Side-chain replacements in a minibinder against a bacterial nucleotidyl transferase domain protein

The starting design is an 82-residue minibinder that lays three strands and their neighboring loops against its target, a bacterial polymerase nucleotidyl transferase domain-containing protein. All structures and changes in binding described here are computed, not measured.

Target sequence: MVDANVIELIKKYLNELKLNGIEISKAILFGSYARAEQHKNSDIDLLLISPLFDNGSNKYAGKIWQLTKVSNYKIEPIAVGEKRFKEDDVSPLLEIARIEGIEISFP

Starting design: HNLKGKKEVEVFVNFRIIDGKPPLSIYFADEDLSEKLKEKVKKKIKGPVEELREEYLKKVAAGDKDAKVKLPITLTFEEILN

The predicted pose of the binder on its target:
Amino acid sequence: MVDANVIELIKKYLNELKLNGIEISKAILFGSYARAEQHKNSDIDLLLISPLFDNGSNKYAGKIWQLTKVSNYKIEPIAVGEKRFKEDDVSPLLEIARIEGIEISFP
Amino acid sequence: HNLKGKKEVEVFVNFRIIDGKPPLSIYFADEDLSEKLKEKVKKKIKGPVEELREEYLKKVAAGDKDAKVKLPITLTFEEILN
Repeated sequence: MVDANVIELIKKYLNELKLNGIEISKAILFGSYARAEQHKNSDIDLLLISPLFDNGSNKYAGKIWQLTKVSNYKIEPIAVGEKRFKEDDVSPLLEIARIEGIEISFP
Repeated sequence: HNLKGKKEVEVFVNFRIIDGKPPLSIYFADEDLSEKLKEKVKKKIKGPVEELREEYLKKVAAGDKDAKVKLPITLTFEEILN
């Protein structure tokens, strides 16, 4: 069970993204927080899935990182296009997210 | 938002390995900055980037399979141009 404070922080970040024109289709918590192995200094690993990230170019990357300031930079985002998330079956990162990841209900 | 007369550049430097790719990434909060300005910023942050690289390599040498480090940097235009 993920700490409610962590979920609230993620939802706050997703809302900031939306207010800045970056709408996320699916957000998946993975890594130590998903495995319940986190410590106080652990990053919150978050996969951001959106059609905005399709076609390989990610002009939103800097803004995505900037907006993690609402989490005091605890959130570590990784942006992936919807097509890539659906179709890429060789990425170790995506496999980790699919196996252990926890999908976050967003506002 | 952009109406507030921004006089700073925000940059995010991280070292992490994702899917076997080289670990260094540098992201500008405003990707529409000129390439000339981006290059000046990259030159100004070489010191901090190398310090961050040393921190990253120390974690790798300690056997941390999830080694990663990050550094948000804010520079004024005055700092970039001098």

On the binder's first strand, F12 rests against target W65, Q66 and Y73, E10 hydrogen-bonds to target Q66, and R16 forms a salt bridge with target E76. Y27, on the second strand, lies against target helix residues A61 and W65, while K70, on the third, pairs with target D43 and E76. From the binder's loops, K68 pairs with target D43 and D45, and D19 with target R84. Each variant below makes its replacements in the binder, starting from the best design so far, and is compared with that design.

V69I is predicted to impair binding. Binder V69, on the third strand, has no persistent contact with the target, and isoleucine adds only a methylene group. The variant cannot be placed reliably on the target, and the contacts do not explain why.

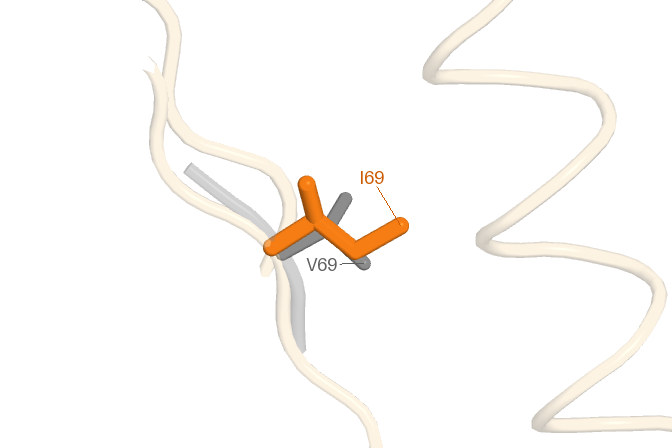
The V69I site, with the old side chain gray and the new one orange; target residues, blue in close-ups, are too distant to appear here. In every panel, a dashed line is a polar contact in that particular model; the text goes by what most predictions agree on, which may be fewer bonds.

F12I, R16N and K70H together give a large predicted loss. They remove the aromatic ring lying against target W65 and Y73 and shorten both basic side chains that reach target E76. No dependable bound arrangement emerges. Lost packing and lost charge pairing are both plausible causes, but their shares cannot be separated.

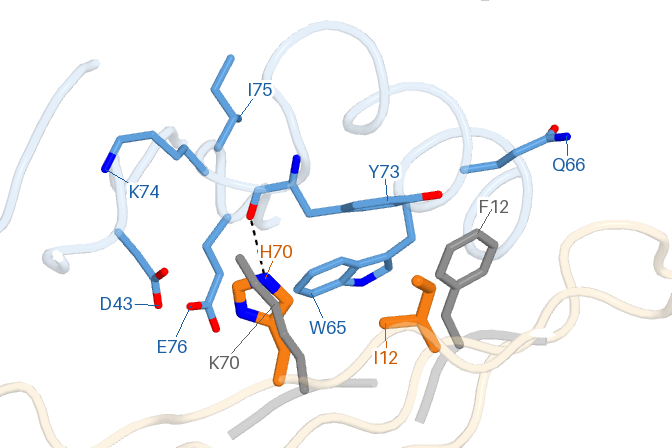
K70H and F12I, with target residues including D43, W65, Y73 and E76.

R16G alone is computed to be strongly unfavorable. The arginine pairs with target E76, hydrogen-bonds to the backbone of target P77 and leans on target I78. Glycine has no side chain to do any of this and may also loosen the first strand, which could explain why the binder's placement becomes uncertain.

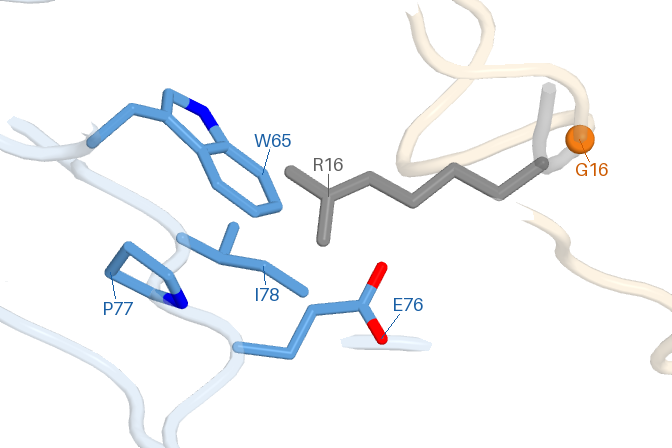
R16G beside target W65, E76, P77 and I78.

Combining E10Q with F28D is predicted to impair binding severely. Binder E10 hydrogen-bonds to target Q66, as glutamine could in principle, while F28, on the second strand, only grazes target G62. The variant has no well-defined binding mode. Putting a charge in place of a large hydrophobic ring may disturb the binder's own fold, although F28D is not tested alone.

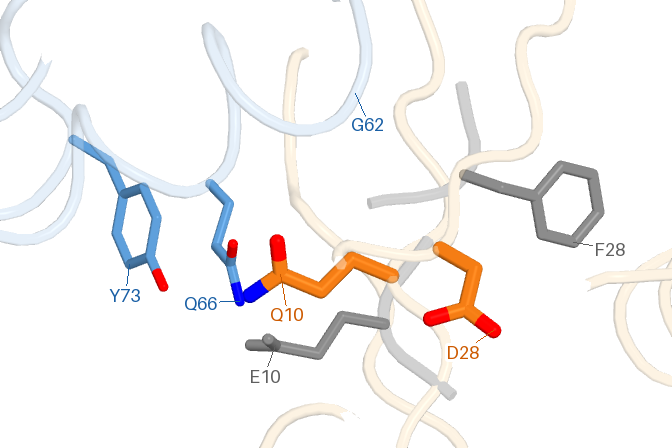
E10Q and F28D, overlaid on the earlier design's pose, with target G62, Q66 and Y73.

The variant carrying N14R, R16E and D19N shows a large predicted loss. Binder N14, on the first strand, only brushes target W65, but R16 and D19 form salt bridges with target E76 and R84, respectively. Reversing one charge and neutralizing the other would be expected to undo both pairings, though the modelled complex is too uncertain to confirm it.

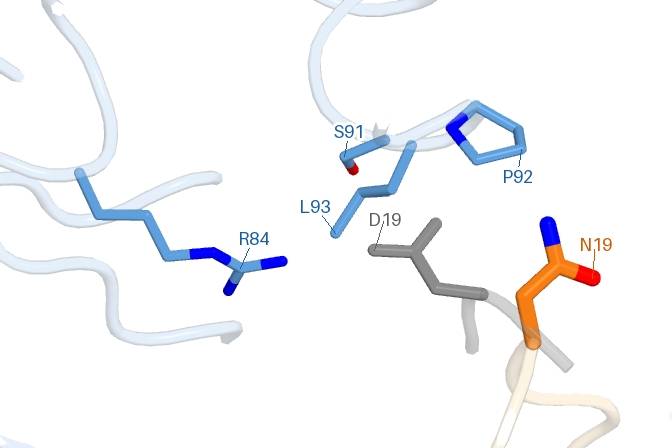
D19N, overlaid on the earlier design's pose, with target R84, S91, P92 and L93.

N14Y with D66N is computed to be highly unfavorable. Both original residues make only marginal contact, N14 with target W65 and the loop residue D66 with target R35, so lost contacts explain little. A rigid, bulky tyrosine might crowd the interface, but there is no trustworthy bound structure in which to check.

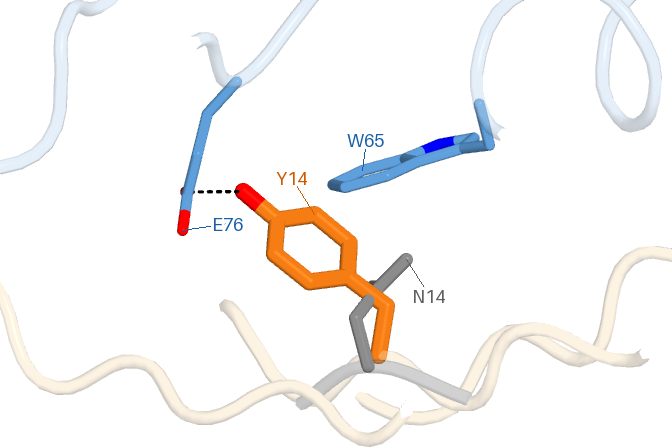
N14Y beside target W65 and E76.

N14Q is predicted to improve binding. Longer than asparagine by one methylene, glutamine packs against target W65 and hydrogen-bonds to target E76. The extra reach apparently lets a neutral amide serve both the aromatic and the acidic neighbor. Although binder K68 loses its salt bridge to target D43, this becomes the best design so far, and Q14 is carried forward.

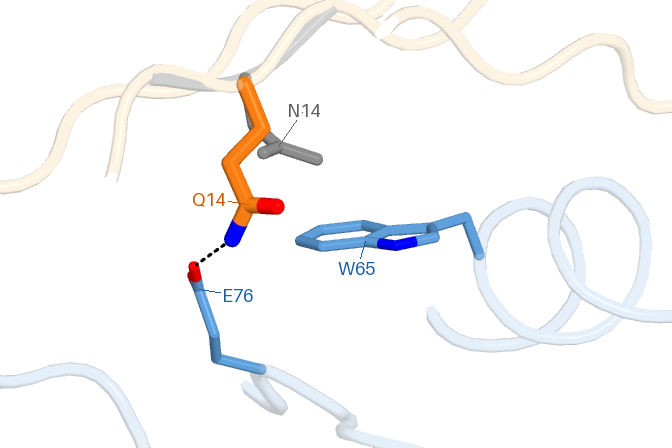
N14Q beside target W65 and E76.

K68G and P72E together bring a predicted gain. Glycine gives up the lysine's packing against target D43 and E76 and its salt bridge to target D45, while E72, on the third strand, lies against target Y73 as the proline did. Elsewhere, binder E10 switches its hydrogen bond from target Q66 to Y73, binder R16 gains contact with target F30, and binder D66 approaches the like-charged target E100. Binder I18 loses its packing with target L93, and binder D19 its hydrogen bond to target S91. Adding glycine and removing proline may free the backbone to settle differently, but neither can be credited alone. Both replacements are kept.

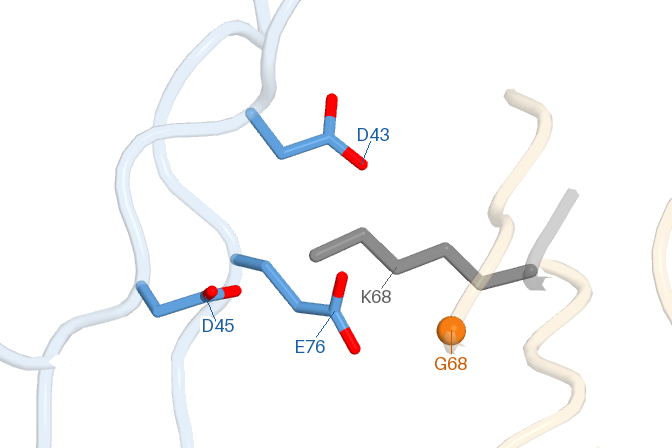
K68G with target D43, D45 and E76.

Q14E is predicted to impair binding sharply. Glutamate is about the size of glutamine, but it cannot donate the hydrogen bond to target E76 and would place a negative charge beside that carboxylate. This mismatch probably explains why the binder no longer finds a clear position.

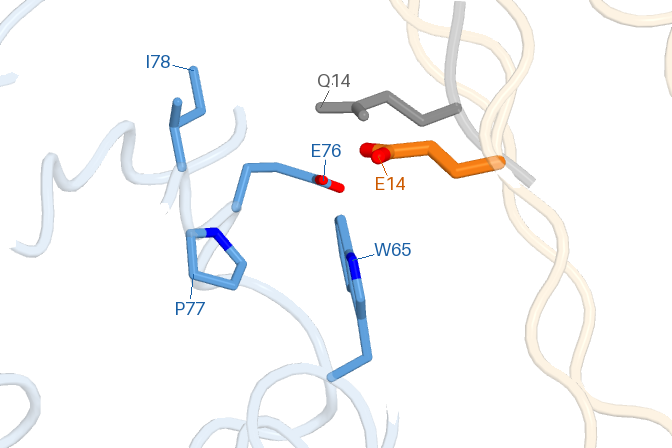
Q14E with target W65, E76, P77 and I78.

For D19Q, the result is a large predicted loss. In the best design so far, this loop aspartate forms a salt bridge with R84 on a target helix. Glutamine is neutral and longer, and the variant docks without confidence, suggesting that the charge, the short reach or both matter.

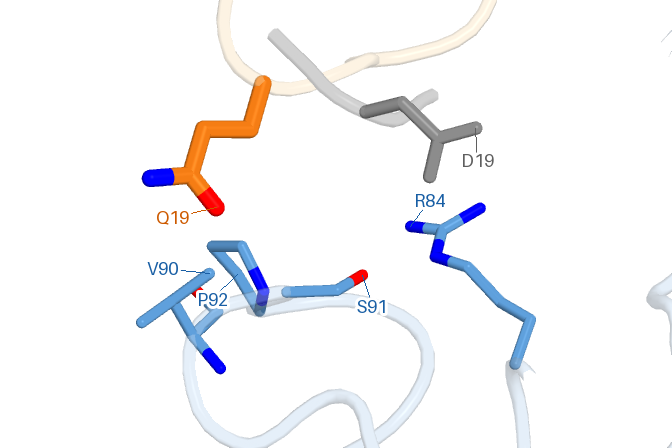
D19Q, overlaid on the earlier design's pose, with target R84, V90, S91 and P92.

The combination of E10Q, E31D and D66N is computed to be favorable. Beforehand, binder D66 pairs with target R35 but also sits close to the acidic target residues D45 and E100. N66 instead hydrogen-bonds to target D45 and packs against target F30. Binder Q10 keeps the hydrogen bond to target Y73, and the shorter loop residue D31 loses contact with target G62. Relief of charge repulsion is a plausible reason for the gain, though no variant isolates it. All three replacements are carried forward. E10Q and D66N appeared earlier in unfavorable pairs, which casts suspicion on their partners F28D and N14Y, although the surrounding design has since changed.

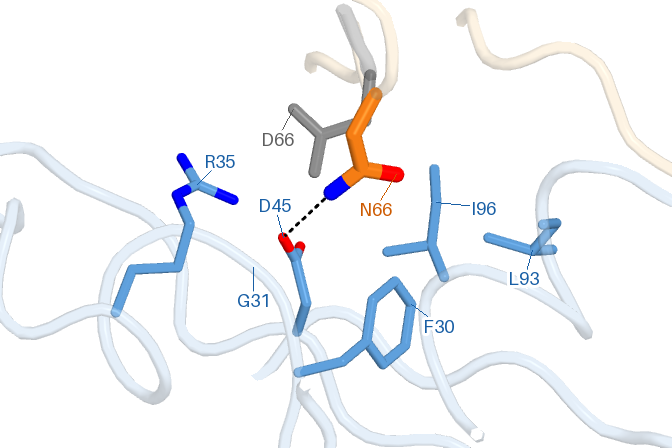
D66N with target residues including F30, R35 and D45.

F12M with D19E is predicted to impair binding greatly. Methionine offers a flexible chain where a flat ring met target W65, Q66 and Y73, and glutamate keeps the charge that pairs with target R84 but carries it farther out. The complex is poorly defined, hinting that shape or reach matters at one or both sites.

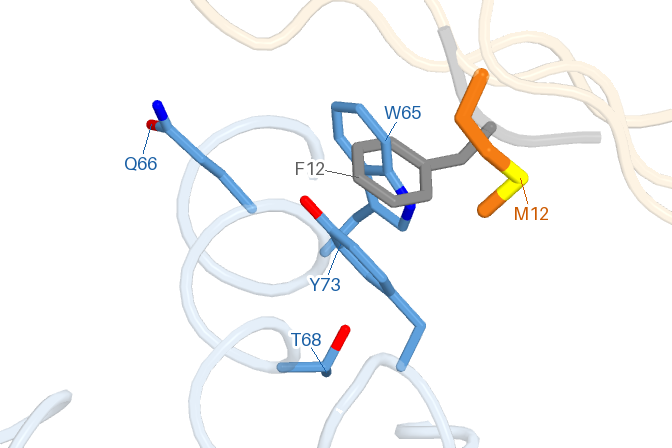
F12M with target W65, Q66, T68 and Y73.

Q14K plus I17L produces a large predicted loss. Lysine might be expected to pair with target E76, yet it replaces a glutamine that already bonds to that residue and rests on target W65, and no convincing complex results. Binder I17, in a loop, only skims target L93. The contacts do not reveal which replacement is responsible.

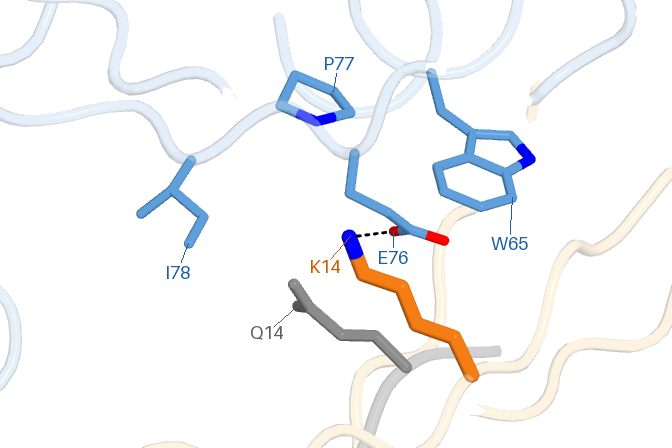
Q14K with target W65, E76, P77 and I78.

Together, Q10E, R16K and E72K are computed to be very unfavorable. Binder R16 by now bridges target D45 and E76 and lies against target I78, and lysine's single amino group may not span those acids as the broad guanidinium does. The other replacements alter charges next to target Y73, which binder Q10 and E72 both contact. With the variant's placement unresolved, any of the three could contribute.

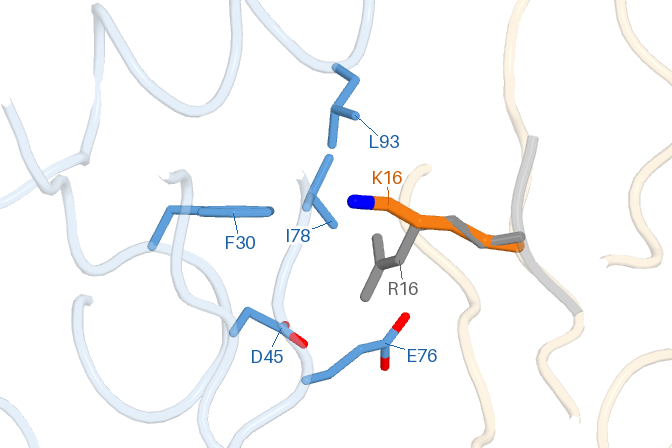
R16K, overlaid on the earlier design's pose, with target residues including D45, E76 and I78.

A29E and K70R jointly lead to a large predicted loss. The small binder loop residue A29 sits against target Q66, while binder K70 fits among target D43, W65 and E76 and hydrogen-bonds to the backbone of target Y73. Both new side chains are larger and may not fit, although no reliable structure shows a clash.

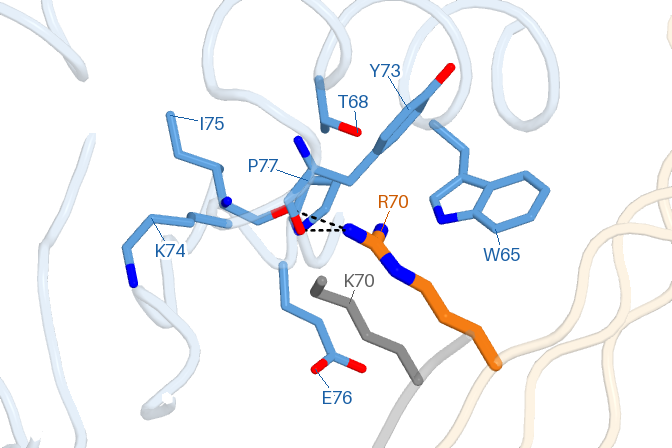
K70R with target residues including W65, Y73 and E76.

K7E with E72P is predicted to impair binding substantially. Binder K7, in a loop, has no lasting target contact, and proline at position 72 touched target Y73 in earlier designs just as glutamate does. The contacts therefore leave the variant's uncertain placement unexplained. Proline's constraint on the strand and the charge reversal are both candidates.

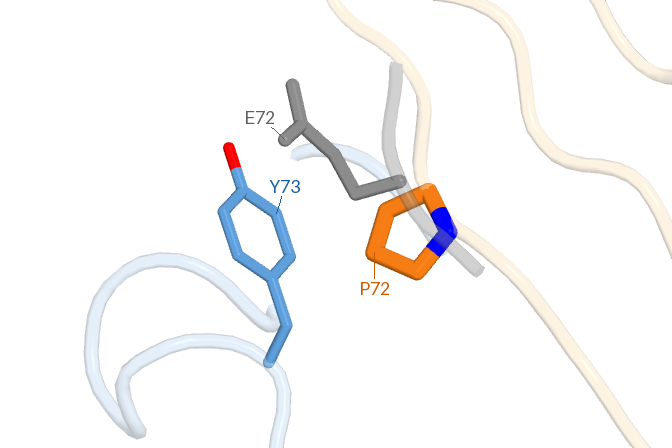
E72P beside target Y73.

The best design overall carries E10Q, N14Q, E31D, D66N, K68G and P72E. It shows a large predicted gain over the start, and its interface is modelled with confidence.

Final design: HNLKGKKEVQVFVQFRIIDGKPPLSIYFADDDLSEKLKEKVKKKIKGPVEELREEYLKKVAAGDKNAGVKLEITLTFEEILN

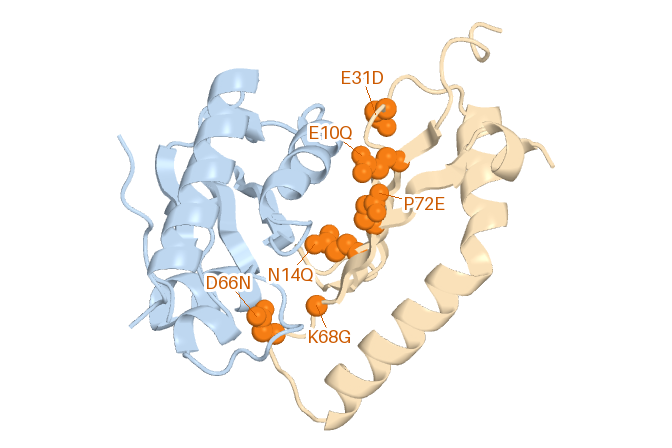
The whole final complex, with the target pale blue, the binder pale orange and side chains that differ from the start as orange spheres.

The predictions favor a binder that covers target W65 and its neighbors with aromatic rings, here F12 and Y27, and meets the acidic target residues D43, D45 and E76 with arginine at position 16 and lysine at 70. Close to those acids they favor neutral amides that donate hydrogen bonds, glutamine at 14 and asparagine at 66, and opposite target R84 they favor aspartate at 19. Single replacements support Q14, R16 and D19 directly. The other preferences, including Q10 and E72 against target Y73, a small residue at 29 and glycine at 68, rest on contacts and combined changes. The predictions argue against acidic side chains facing the target's acids, against removing the charges at 16 and 19, and, less directly, against assuming that a similar side chain of different length or shape will serve at these positions.